The surface this nanobody covers on thioredoxin surrounds the two active-site cysteines, taking in the start of a helix and the loops beside it. It is a largely nonpolar patch, rich in methionine and proline, with stretches of exposed backbone available for hydrogen bonds.

The target sequence: MEREVTLTASNFESEVLKSSVPVLVDFWAQWCMPCKMIAPLLEQIADQYAGRLKVGKVNVDEENELAGRYDIVSIPTLMVFKNGEVVRQKVGALPRHEIENLFKDLL

The starting nanobody: DVQLVESGGGLVQPGGSLRLSCAASGFTDSSYIVSWFRQAPGKEREFIGAILWSGDYPYYADSEKGRFTISRDNSKNTLYLQMNSLRPEDTAVYYCAAEDVRAGTDEDYYEYWGQGTLVTVSS

The two are predicted to dock like this:
């Protein structure tokens, strides 16, 4: 059963910064309609790329420090981490192929 | 400038079908969400569903019961609302609207609105 990781300040280092595979991080909020539009796509991507890509979600209303750390001012924001560093970033809802384009060459 | 023009409204009998069109122009890129709304007389405006202009992944309001389908014709820059099994309570002015895909941590807002098209469902 494949699913996304809920990211918090307490697990971000181990789950994202020290991950052995690239991590696609979704900064989102419950009130954000564009965030809700892409949520099913991220679930599908997490299932399809299990073992090669980790997909994690940061709720910006619950994780103010993380959102501030990465200067999140608009959502959804998708970031791809590799070897502990942000290597890709895109703001706004995207169709599936655009989301895949953020990480496919890093796998 | 972005312009949205709805068409296809009219009188239809209960149980009938109708397809509405929203012709979009002036988008400089595909960074928009385009949505259908309706407003019945004396009621608040009601969200029906939306699609990313860059794709064809529709999203429907939780209250939607599967009678309406949103689709897009990329070659004509047109958004469609297919309405089936119509009922008198579907009588309303139907609007399309557009907003940026980059909704902020601020309030959401629809930047552009069409003028609306009237659908009347009556025997």

Residues are numbered sequentially along each chain, not by an antibody scheme. All the structures and binding outcomes here are computed, and none has been measured.

In the starting design, the binder's I33 in CDR1 rests on target P34 and M37. From CDR2, L52, Y57 and Y59 cover the helix, with L52 also reaching target A93, L94 and P95. CDR3 follows the target's loops, where its V101 and A103 form backbone hydrogen bonds to A93 and I75, respectively. Each trial makes one swap in the running best, and only improvements are carried forward.

Would T105S be considered an affinity-maturing change? No, it is predicted to erode affinity sharply. The binder's T105, in CDR3, only grazes target V73, yet with serine there the nanobody can no longer be placed reliably on the target. Serine keeps the hydroxyl and drops a methyl group, so nonpolar bulk may matter here, though such a faint contact hardly explains so large a loss.

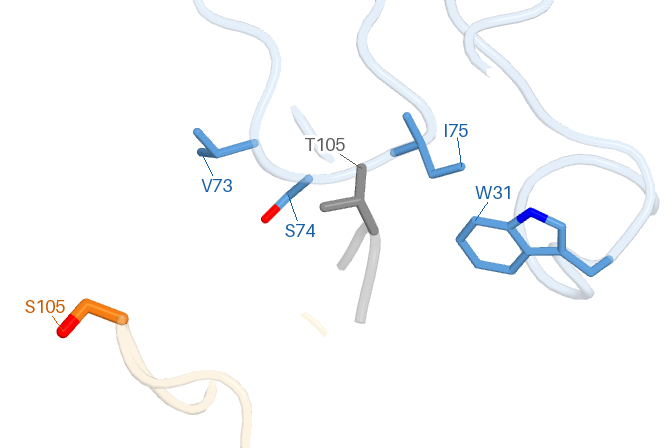
T105S overlaid on the earlier pose, with the old side chain in gray, the new one in orange, and target W31, V73, S74 and I75 in blue. In every panel, a dashed line is a polar contact in that particular model; the text follows the consensus of the predictions, so the two can differ.

Is the R102L variant a stronger binder? No, it is predicted to be weaker. R102 in CDR3 lies against target V91 and G92, while the leucine variant has no dependable pose from which to read contacts. Arginine offers a long, flexible stem and a charged tip, and a shorter, purely nonpolar side chain may be a poor substitute.

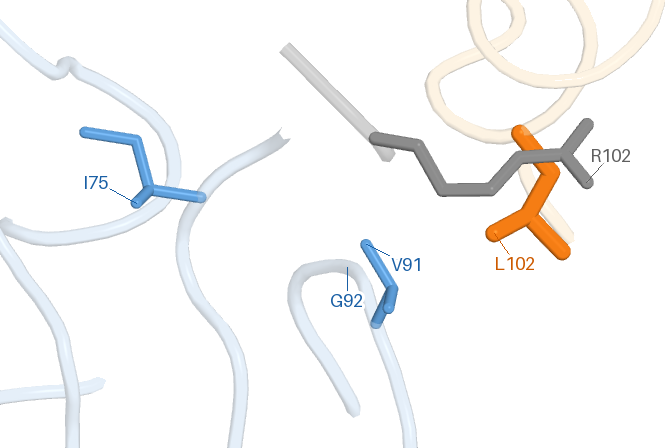
R102L superimposed on the earlier pose, beside target I75, V91 and G92.

Is there any binding benefit from V101Y? None, it is a predicted liability. The binder's V101 fits against target G92 and A93 and makes a backbone hydrogen bond with A93. With tyrosine, the binding arrangement becomes uncertain. A plausible reading is that a large ring does not fit where the two backbones approach so closely.

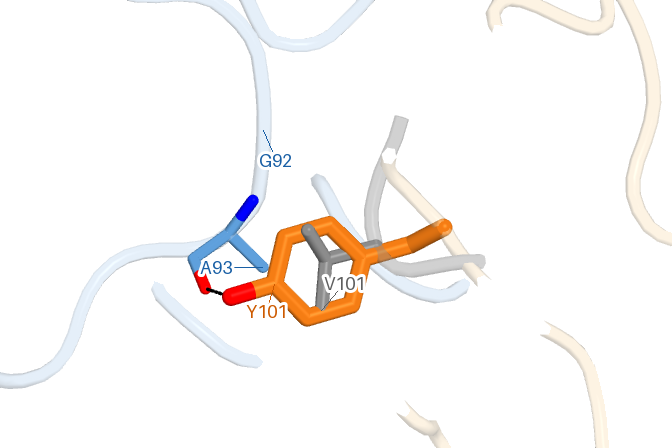
V101Y with target G92 and A93.

Does T105L mature affinity? Yes, predicted affinity rises by a large margin. Where threonine only brushed target V73, leucine nestles among W31, I72, V73 and I75, and its backbone forms a hydrogen bond with that of V73. Elsewhere, binder I33 and A50 gain contact with target M33, and binder Y109 gains a hydrogen bond to target S74.

Leucine appears to fill a hydrophobic hollow that threonine left mostly empty, which would also fit the poor showing of the smaller serine. The T105L design becomes the running best.

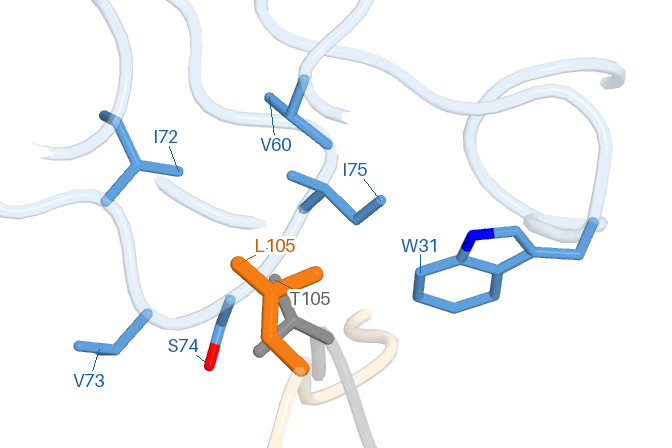
T105L among target W31, V60, I72, V73, S74 and I75.

Is the P58T variant a stronger binder? Yes, it is modelled as stronger. Neither proline nor threonine at this CDR2 position keeps up any contact with the target. Next door, however, binder Y57 now leans on target M37 and hydrogen bonds to its backbone, while binder A50 loses touch with target M33. Proline restricts backbone geometry, so replacing it may let the loop present Y57 better. The running best now carries both T105L and P58T.

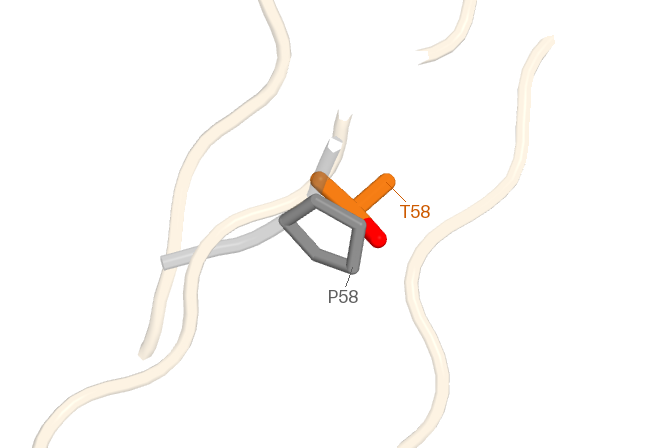
P58T, with no target residue near enough to be drawn.

Does R102V bring any binding benefit? No, it is computed to be a liability. Valine touches target V91 just as arginine does, but the hydrogen bond from binder Y109 to target S74 disappears. Taken with the leucine result, this suggests that arginine contributes something beyond nonpolar contact with V91.

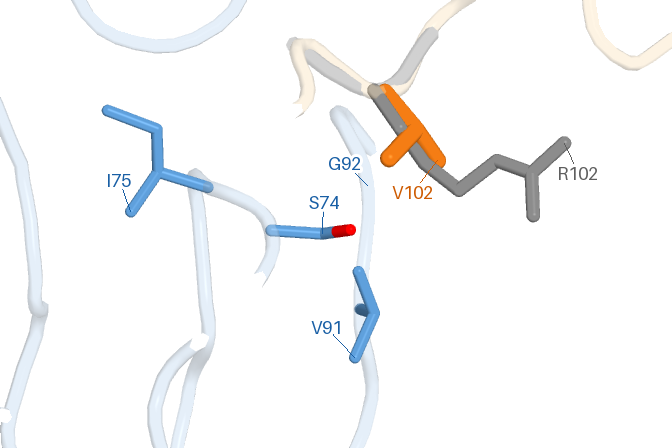
R102V near target S74, I75, V91 and G92.

Would E99L count as affinity maturation? No, it lowers predicted affinity. E99 in CDR3 sits against target M33, and leucine extends that contact to P34. Other contacts appear too: the backbone of binder A103 hydrogen bonds to target S74, and binder D108 meets target C32 and bonds to the backbone of M33.

In exchange, binder L105 loses its contact with target W31 and its backbone bond to V73, and binder Y109 lets go of S74. The loop seems to shift, and its new contacts may not repay the disturbance around L105.

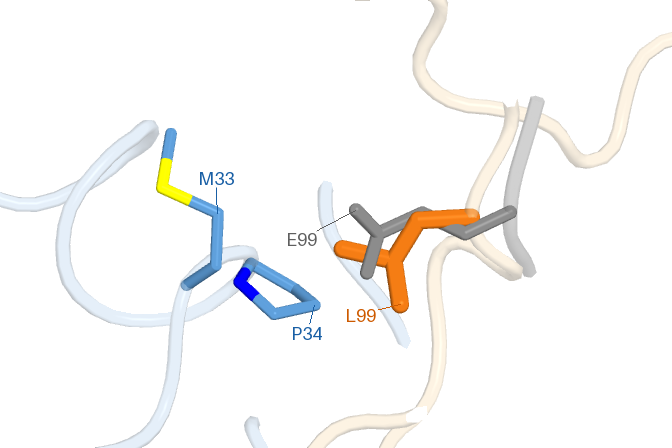
E99L beside target M33 and P34.

Does the Y59L variant bind more tightly? No, it is expected to bind about as well. Y59 in CDR2 spans K36, M37 and P40 on the target helix. Leucine keeps only M37, which binder A50 now touches as well. The ring's wider reach looks dispensable, perhaps because M37 stays covered. With no gain, the running best keeps its tyrosine.

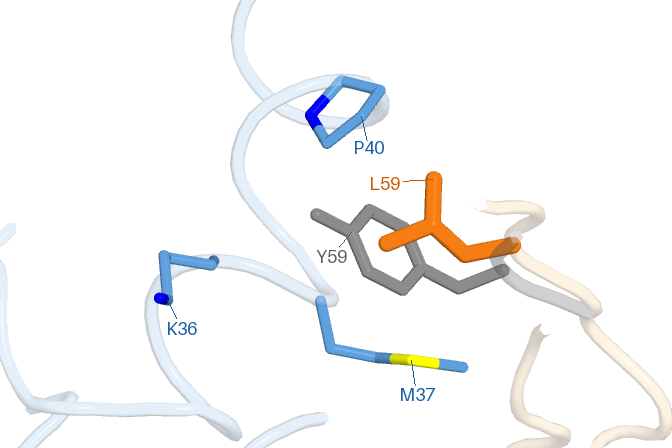
Y59L against target K36, M37 and P40.

Is anything gained from G55A? The prediction shows no benefit and no harm. G55 in CDR2 has no lasting contact with the target, whereas alanine's methyl group reaches target P95. There is evidently room for it, but this small addition at the edge of the interface seems to count for little.

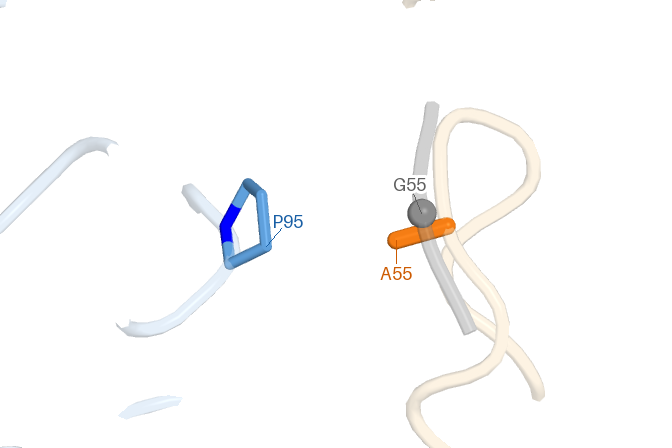
G55A next to target P95.

Is D100G an affinity-maturing swap? No, modelled affinity falls. Aspartate and glycine alike only skim target P34 from this CDR3 position, so direct contact does not explain the drop. The bond between binder Y109 and target S74 is lost, and one possibility is that glycine's flexibility loosens a loop that aspartate helped to organize.

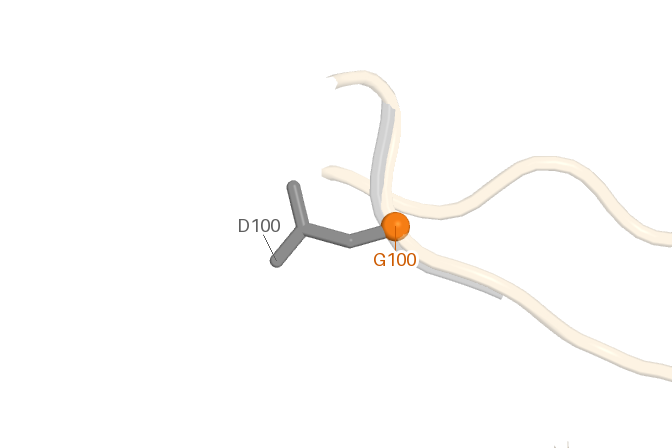
D100G, with no target residue within drawing range.

Does V101T make a stronger binder? No, predicted binding is about the same. Threonine is close to valine in size and branching, and it preserves both the fit against target G92 and A93 and the backbone bond to A93. Set beside the tyrosine result, this suggests that compactness matters more here than being strictly nonpolar. Binder Y109 again loses its bond to target S74, so that loss need not be costly in itself.

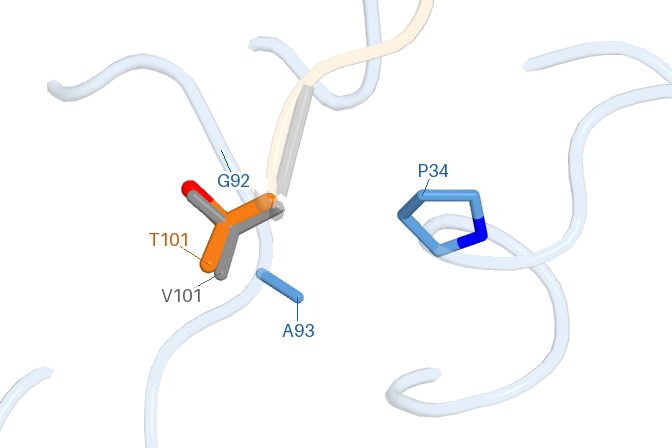
V101T with target P34, G92 and A93.

Does binding benefit from E99V? No, the swap is a predicted liability. Valine gives up the contact that glutamate makes with target M33 and finds no stable replacement, and binder Y109 parts from target S74. Both nonpolar substitutes have now fared worse, one touching more of the target and one less, so glutamate's polarity or reach may help hold CDR3 in shape.

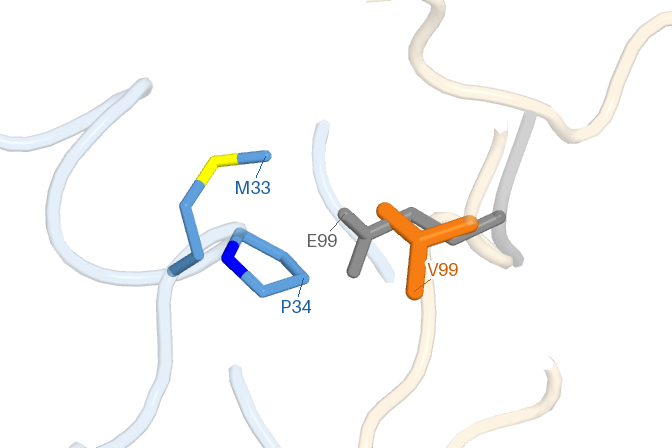
E99V near target M33 and P34.

Would Y57F mature affinity? No, it erodes computed affinity. Phenylalanine still lies against target M37 and L41, but it lacks the hydroxyl through which the binder's tyrosine hydrogen bonds to the M37 backbone. Since the two side chains differ only by that group, the lost bond is the likely cause. It is also the bond that appeared with P58T, which supports the idea that the earlier swap works through its neighbor.

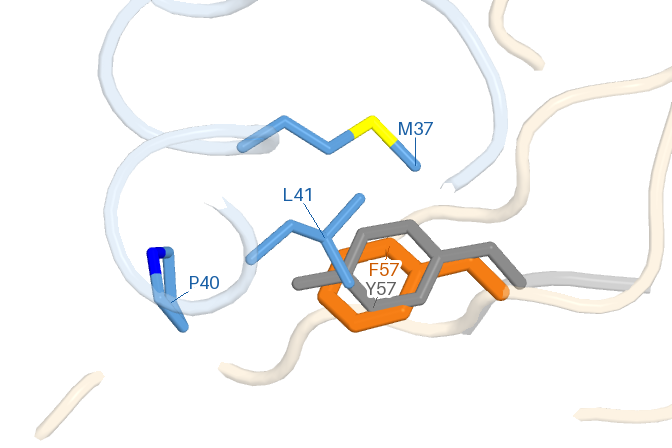
Y57F alongside target M37, P40 and L41.

Is the I33F variant a tighter binder? No, it is predicted to be far weaker. The binder's I33 contacts target M33, P34 and M37. Phenylalanine touches the same residues, and binder A50 even gains contact with M37, so the contacts alone do not account for the loss. The rigid, bulky ring may simply fit badly in a space that suits isoleucine.

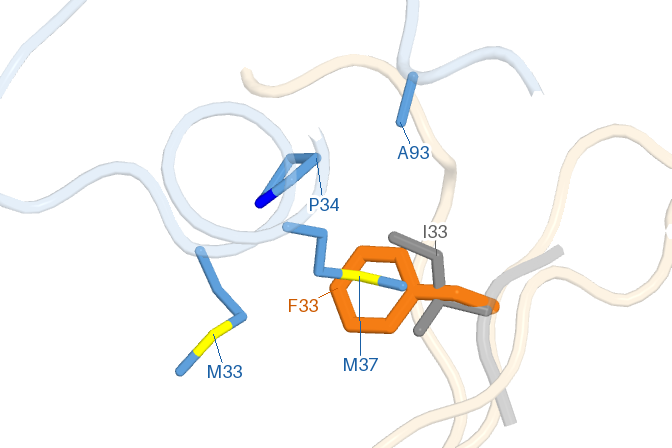
I33F among target M33, P34, M37 and A93.

Any binding benefit from E107R? None is predicted, and no harm either. E107 in CDR3 has only a glancing contact with target S74, and arginine makes no consistent contact at all. Binder Y109 loses its bond to S74, once more without an evident cost. Tolerance of a full charge reversal suggests that this side chain mostly faces solvent.

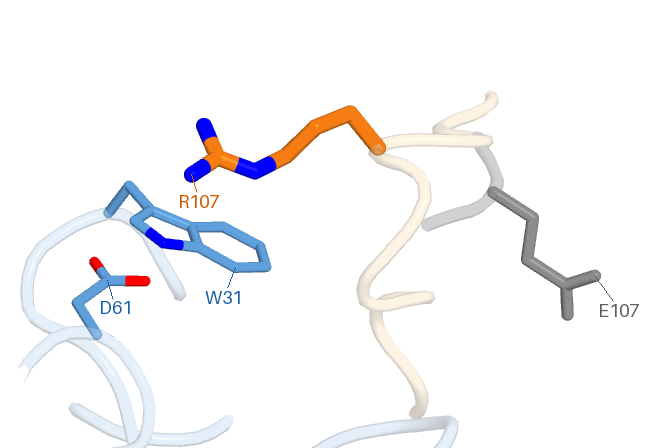
E107R with the earlier binder overlaid on the new pose, showing target W31 and D61.

Could R102I be called affinity-maturing? No, predicted affinity declines. Isoleucine retains the binder's contact with target V91, and no change in contacts explains the result. Leucine, valine and isoleucine all fall short here, which points toward a role for arginine's charge, length or flexibility without telling us which.

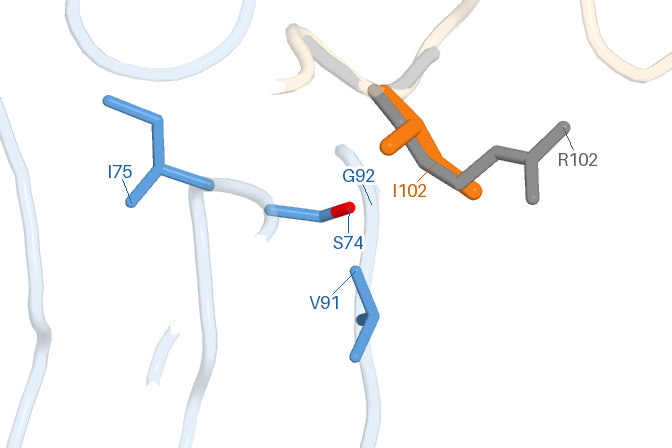
R102I beside target S74, I75, V91 and G92.

The best design overall carries T105L and P58T. It is predicted to bind far better than the starting nanobody, and its interface is modelled with confidence.

Its sequence: DVQLVESGGGLVQPGGSLRLSCAASGFTDSSYIVSWFRQAPGKEREFIGAILWSGDYTYYADSEKGRFTISRDNSKNTLYLQMNSLRPEDTAVYYCAAEDVRAGLDEDYYEYWGQGTLVTVSS

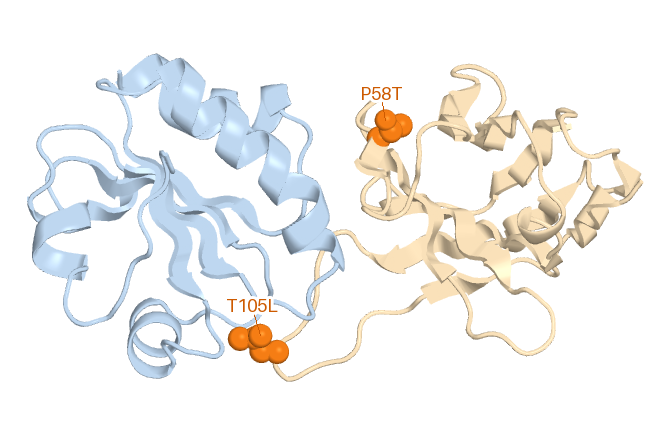
The whole final complex, with thioredoxin in pale blue, the nanobody in pale orange, and the side chains introduced by P58T and T105L as orange spheres.

What this target wants, as far as the predictions go, is well-fitted nonpolar side chains supported by hydrogen bonds to its backbone. In CDR3 they favor leucine at binder position 105, seated among target W31, I72, V73 and I75, over a small polar residue. Binder positions 101, 103 and 105 pair backbone to backbone with target A93, I75 and V73, and position 101 does best with something compact, such as valine or threonine.

Along the target helix, the favored binder surrounds M37 with I33, L52, Y57 and Y59. Position 33 prefers isoleucine to phenylalanine, position 57 wants tyrosine with its hydroxyl, and threonine serves better than proline just behind it at 58. There is more latitude at binder positions 55, 59 and 107, and the bond from binder Y109 to target S74 appears optional.

The predictions argue against aromatic bulk at binder positions 33 and 101, against glycine at 100, and against trading E99 or R102 for branched nonpolar residues. Even on a surface this hydrophobic, they favor adding nonpolar bulk where there is a hollow to fill, while keeping the charged E99, D100 and R102 of CDR3 in place.